Designing a minibinder against pyridoxamine 5'-phosphate oxidase

The target is pyridoxamine 5'-phosphate oxidase from Nocardioides.

Target sequence: MTNERWYANHFRELSPDECLELLGSCPVGRIAYSVEGGPVVLPVNHVLDGGDILFRTSPHTELGRTMISGHVAFQVDQFDETDLTGWSVLVRGSAEYDDSDVSIPEDRPAPWADGTRNLVVRIRPRLVTGRRLLPG

Starting binder sequence: SDRLTRAEKYELFRLIMAAPQLGDEDDREVADSLAGRAVDAMRNGDGEEARRLIRELRDHIEENLR

Binding has not been measured, and every structure and outcome described here is a computed prediction.

Step 1. What happens when the starting binder takes R6K in helix 1 together with D32I and M42Y in helix 2?

Result: The combination is disfavored by the calculation. Neither the starting binder nor this variant can be placed reliably on the target, so there are no contacts to explain the difference. The starting sequence remains the baseline, the best design so far and the one on which the next step builds.

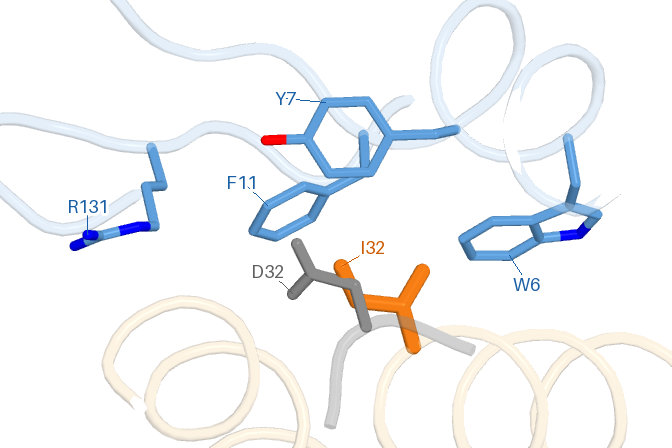
D32I near target Trp6, Tyr7, Phe11 and Arg131, with the old side chain in gray, the new one in orange and target residues in blue. The close-ups each come from a single predicted structure, whose polar contacts are dashed; the text counts only contacts that most of the models share.

Step 2. How does the binder fare with M17T in helix 1, plus D32T and G36V in helix 2?

Result: This is a predicted loss, and the baseline stays. The binder's position on the target is again uncertain. Threonine and valine both branch close to the backbone and tend to fit helices poorly, which may contribute, but no single substitution can be blamed.

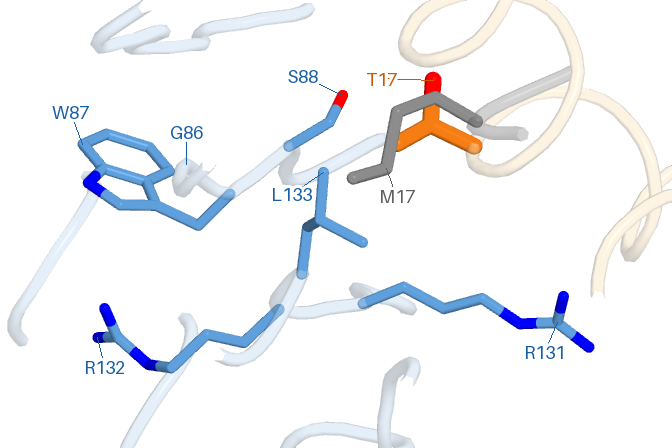
M17T with target Trp87, Ser88, Arg131 and Arg132.

Step 3. What is the effect of K9A in helix 1 combined with S33Y and G36A in helix 2?

Result: The set is predicted to be helpful, and all three substitutions enter the baseline. The binder now has a defined place on the target. Its Ala9 rests against target Phe79, its Tyr33 against target Trp6 and Tyr7, and its Ala36 against Trp6, Tyr7, His10 and Phe11 of the target.

Alanine favors helices and is small enough to let aromatic rings come close, while tyrosine offers them a broad surface. Either feature could help, but the substitutions arrive together and the credit cannot be divided.

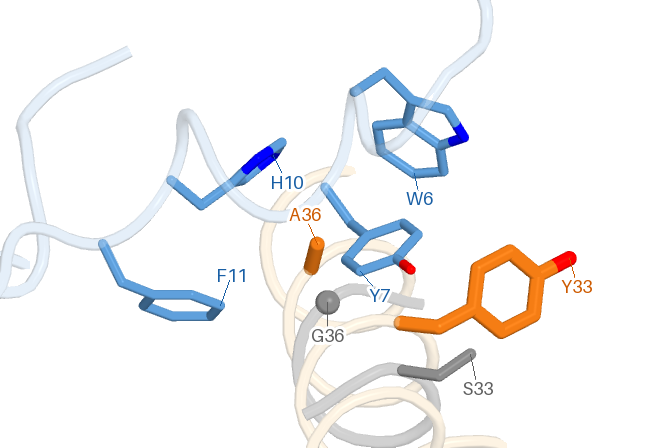
G36A and S33Y with target Trp6, Tyr7, His10 and Phe11.

Step 4. What does D32S, in helix 2, do on its own?

Result: The calculation disfavors it, so Asp32 is kept. The binder's aspartate forms a salt bridge with target Arg131 and lies against target Tyr7 and Phe11. Serine retains the Tyr7 contact, but gives up Phe11 and offers Arg131 only a hydrogen bond. Binder Tyr33 also loses touch with target Tyr7. A short, neutral side chain seems a poor replacement for one that supplies both charge and packing.

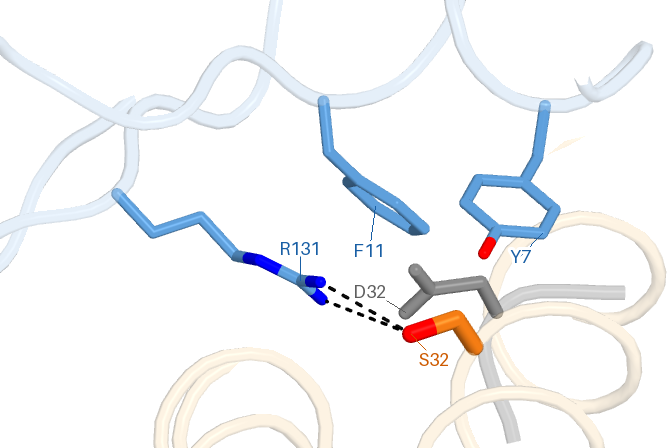
D32S with target Tyr7, Phe11 and Arg131.

Step 5. What follows from R43K, which exchanges one positive side chain for another in helix 2?

Result: A large predicted loss follows, and the baseline is unchanged. Binder Arg43 hydrogen-bonds to the target backbone at Leu84 and Leu134 and leans on target Pro135 and Gly136. With lysine, the model can no longer place the binder with confidence. Arginine's flat guanidinium group spreads its hydrogen-bond donors widely, so it can probably bridge separate stretches of backbone that lysine's compact amine cannot.

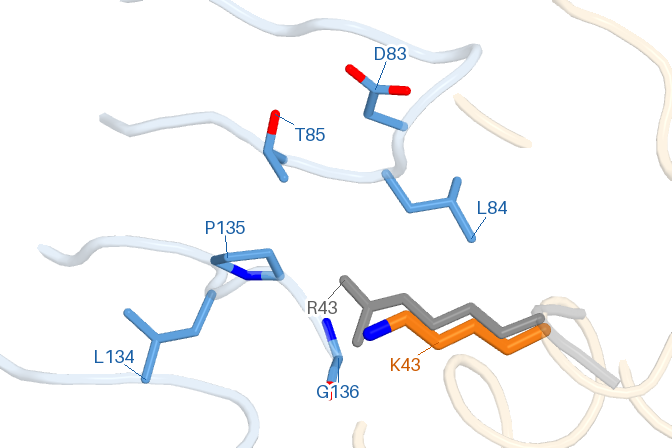
R43K with target Leu84, Leu134, Pro135 and Gly136.

Step 6. How does the design respond to E62L in helix 3?

Result: The substitution is favored by the calculation and is carried forward. Neither glutamate nor leucine at this position makes a consistent contact with the target, so the interface does not explain the gain. An effect on the binder's own fold is possible, though unproven.

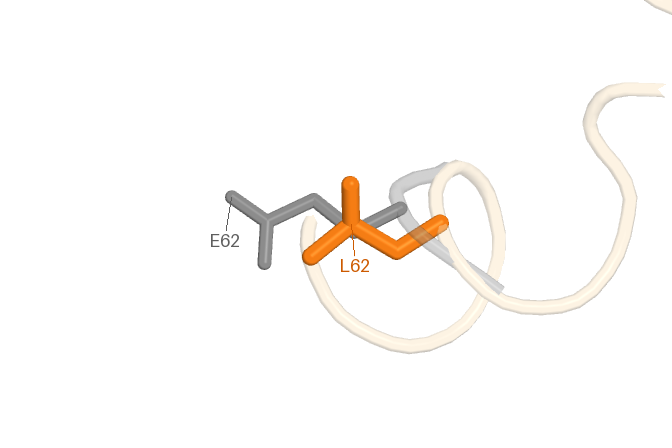
E62L, with no target residue close enough to be drawn.

Step 7. What comes of Y10W, which puts a larger aromatic side chain in helix 1?

Result: It is predicted to be harmless but brings no clear gain, so the baseline keeps Tyr10. Like tyrosine, tryptophan sits against target Phe79 and Glu81 and hydrogen-bonds to Glu81. The extra ring area apparently finds nothing more to do.

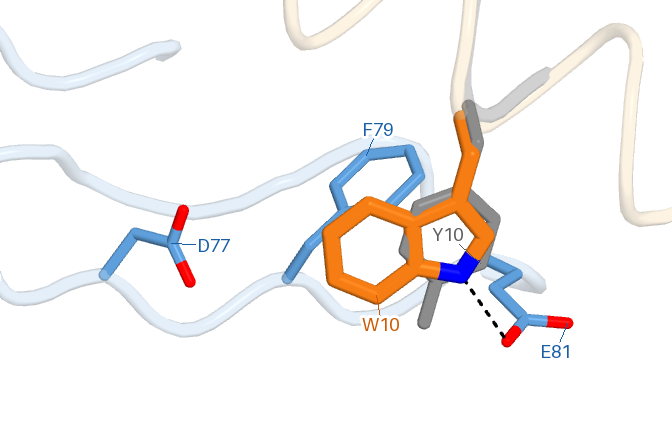
Y10W with target Asp77, Phe79 and Glu81.

Step 8. How does R43K fare now that the baseline carries Leu62?

Result: It is strongly disfavored by the calculation, and Arg43 stays. This time the variant has a defined position, so the contacts can be compared. Lysine still touches target Leu84, but the hydrogen bonds to the backbone of target Leu84 and Leu134 disappear, along with the packing against Pro135 and Gly136. A new contact between binder Asp40 and target Trp6 evidently does not compensate.

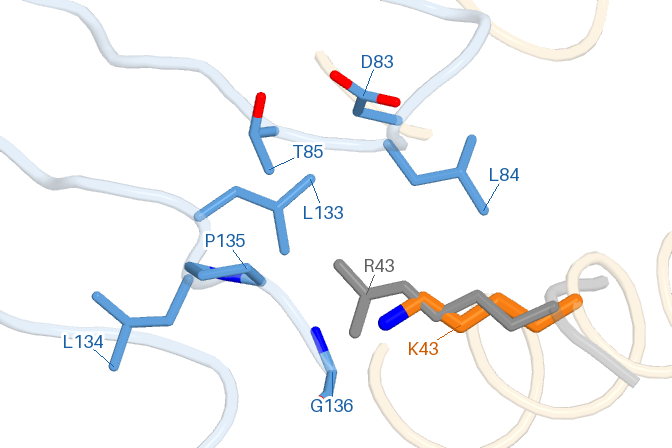
R43K with target Asp83, Leu84, Leu134, Pro135 and Gly136.

Step 9. What happens with V39Y in helix 2?

Result: The substitution is predicted to be very harmful and is dropped. Tyrosine keeps valine's contacts with target His10 and Leu133, and even adds a hydrogen bond to the backbone of target Leu134. Elsewhere, however, binder Glu29 loses its hydrogen bond to target Tyr7, binder Ala36 parts from target His10, and binder Arg43 loses its hydrogen bond to the backbone of target Leu84. The bulky ring probably shifts the whole helix, so that a local addition costs contacts along its length.

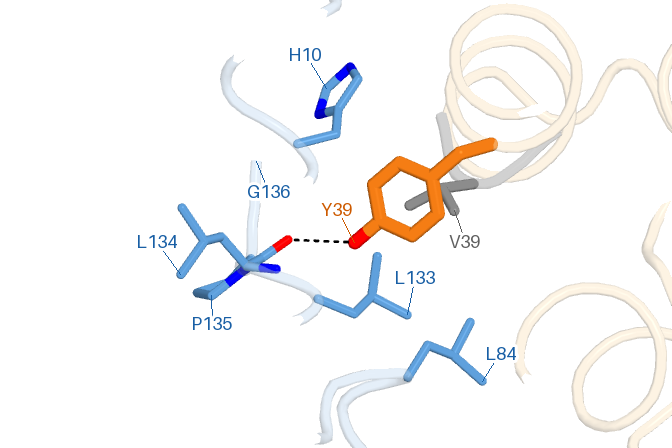
V39Y with target His10, Leu84, Leu133 and Leu134.

Step 10. What is the effect of Y10R, which replaces an aromatic side chain in helix 1 with a charged one?

Result: This is a predicted gain, and Arg10 joins the baseline. Arginine preserves the packing against target Phe79 and Glu81, while the hydrogen bond to Glu81 becomes a salt bridge. Since tyrosine and tryptophan perform alike here, the likely advantage is the positive charge opposite this acidic loop residue.

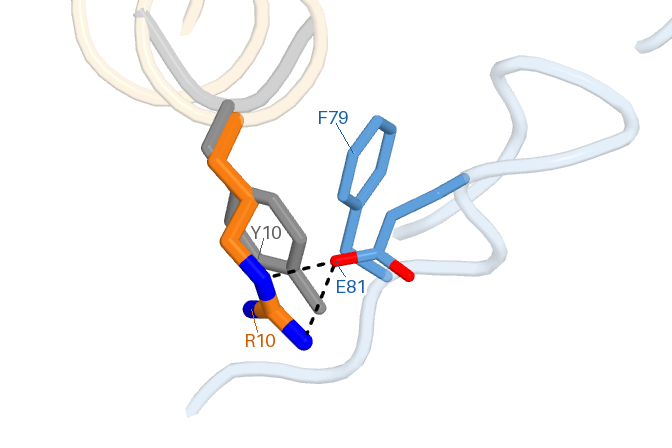
Y10R with target Phe79 and Glu81.

Step 11. How do Q21R in helix 1 and D40A and R43Q in helix 2 perform together?

Result: The predicted loss is large, and none of them is kept. Binder Gln21 only grazes target Leu90; arginine packs against it, but brings its charge close to the similarly charged target Arg92. Binder Asp40 touches and hydrogen-bonds to target His10, whereas alanine contacts target Trp6 instead.

Binder Gln43 lacks arginine's hydrogen bonds to the target backbone and merely brushes target Gly136, and binder Val39 loses contact with target Leu133. The earlier lysine results make position 43 a plausible cause, but this step does not isolate it.

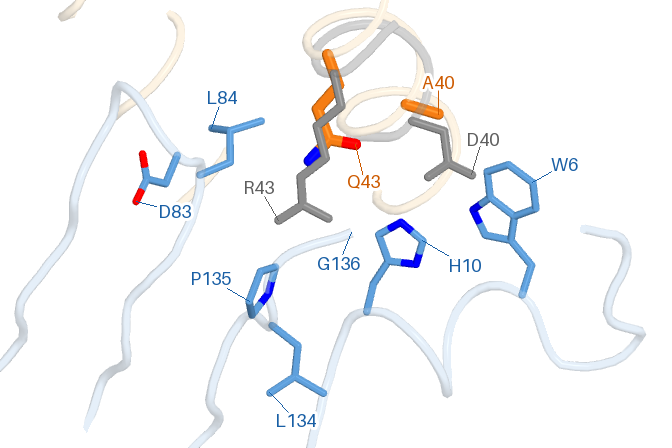
R43Q and D40A with target Trp6, His10, Leu84, Leu134 and Gly136.

Step 12. What does R43K do in a baseline that includes Arg10?

Result: Once more the calculation strongly disfavors it, and the baseline stands. Lysine reaches the backbone of target Leu134, but neither bonds to Leu84 nor packs against Leu84 and Pro135. Binder Ala36 also separates from target His10, and binder Val39 from target Leu133. This suggests that arginine's bridge helps seat helix 2, and that positive charge alone is insufficient.

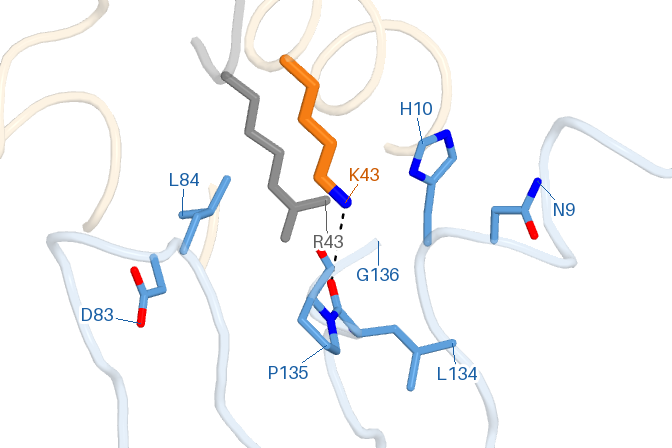
R43K with target His10, Leu84, Leu134 and Pro135.

Step 13. What comes of M17V in helix 1?

Result: Valine is predicted to be harmful, so Met17 is retained. The binder's methionine extends across target Trp87, Ser88, Arg131 and Arg132, all in strands, while valine touches only Ser88. A long, flexible side chain appears to cover this surface better than a short, branched one. That also fits step 2, although M17T is not tested alone there.

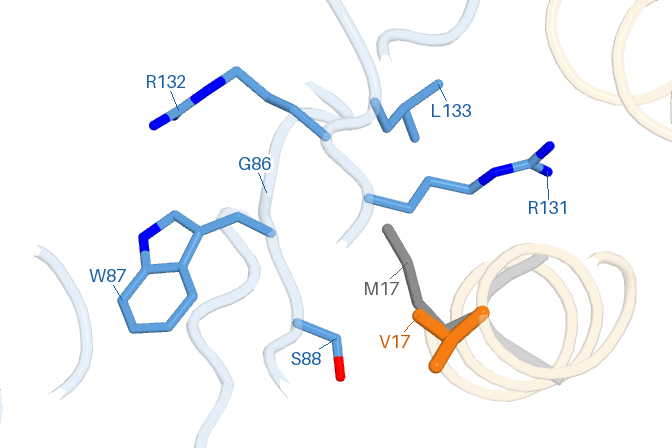
M17V with target Trp87, Ser88, Arg131 and Arg132.

Step 14. How does the design respond to A9S, which adds a hydroxyl group in helix 1?

Result: The prediction is essentially unchanged, and Ala9 stays in the baseline. Both side chains lie against target Phe79. The site seems to accept either small residue, with no evident use for the hydroxyl.

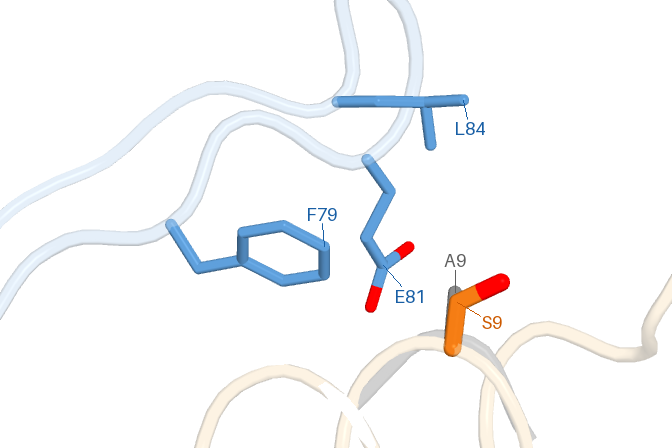
A9S with target Phe79, Glu81 and Leu84.

Step 15. What happens when helix 2 takes D32M, A35I and R43F at once?

Result: Together they give a large predicted loss and are discarded. In the baseline, binder Asp32 pairs with target Arg131, binder Ala35 sits against target Phe11, and binder Arg43 bonds to the target backbone. The variant has no dependable placement, so its contacts are unknown. Methionine cannot form a salt bridge, phenylalanine cannot supply arginine's hydrogen bonds, and isoleucine may crowd Phe11. Any of these could contribute.

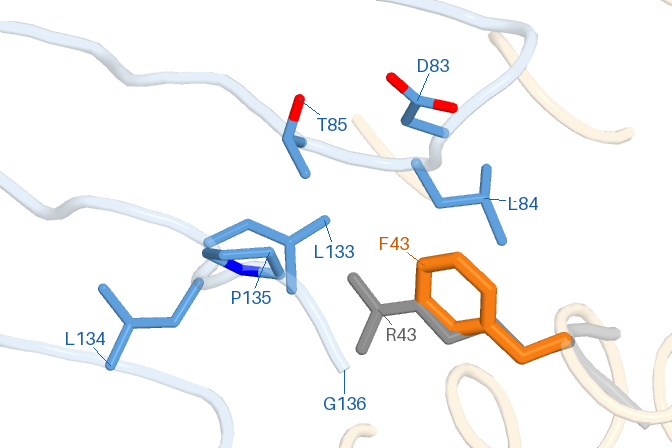
R43F, with the variant laid onto the earlier design's pose, near target Leu84, Leu134 and Pro135.

Step 16. What is the effect of I16V, which shortens a side chain in helix 1?

Result: The substitution is neutral in the calculation, and the baseline keeps Ile16. Valine gives up the contact with target Leu133 but still meets target Phe11, and the hydrogen bond from the binder's backbone to target Arg131 persists. Reaching Leu133 from this position appears to matter little.

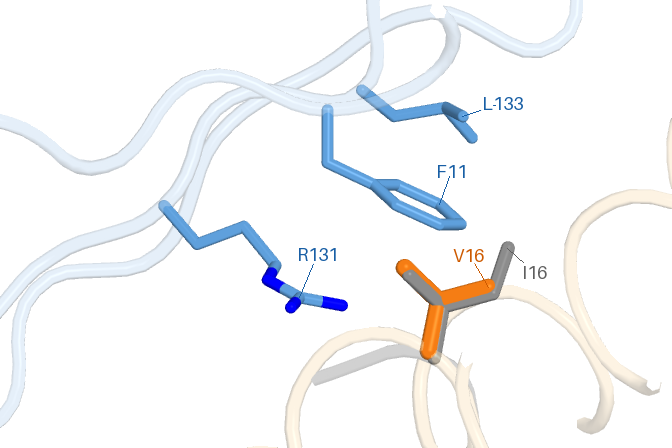
I16V with target Phe11, Arg131 and Leu133.

The best design carries K9A, Y10R, S33Y, G36A and E62L. It is strongly favored by the calculation over the starting binder, and its interface is predicted with confidence.

Final binder sequence: SDRLTRAEARELFRLIMAAPQLGDEDDREVADYLAARAVDAMRNGDGEEARRLIRELRDHILENLR

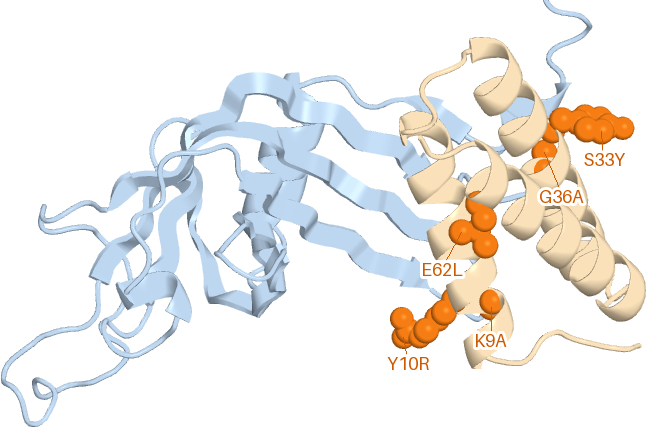
The whole final complex, with the target in pale blue, the binder in pale orange and the side chains that differ from the start as orange spheres.

Against this target, the predictions favor an interface built from binder helices 1 and 2. The clearest preference is for arginine at position 43, bridging the backbone of target Leu84 and Leu134. Helix 2 also does best with aspartate at 32, opposite target Arg131, and a compact valine at 39. Binder Tyr33 and Ala36 cover the target's aromatic patch around Trp6 and Tyr7, although their benefit is seen only together with Ala9.

In helix 1, the predictions favor arginine at 10, facing target Glu81, and a long methionine at 17, across the target's strands. Position 9 accepts alanine or serine, and position 16 isoleucine or valine. Binder Phe13 lies against target Asp77, Phe79, Gly86 and Trp87, but is never varied. Away from the interface, leucine is preferred to glutamate at 62. The changes to avoid, by these predictions, are replacing binder Arg43 even with lysine, removing the charge at 32, shortening the side chain at 17 and putting a bulky ring at 39.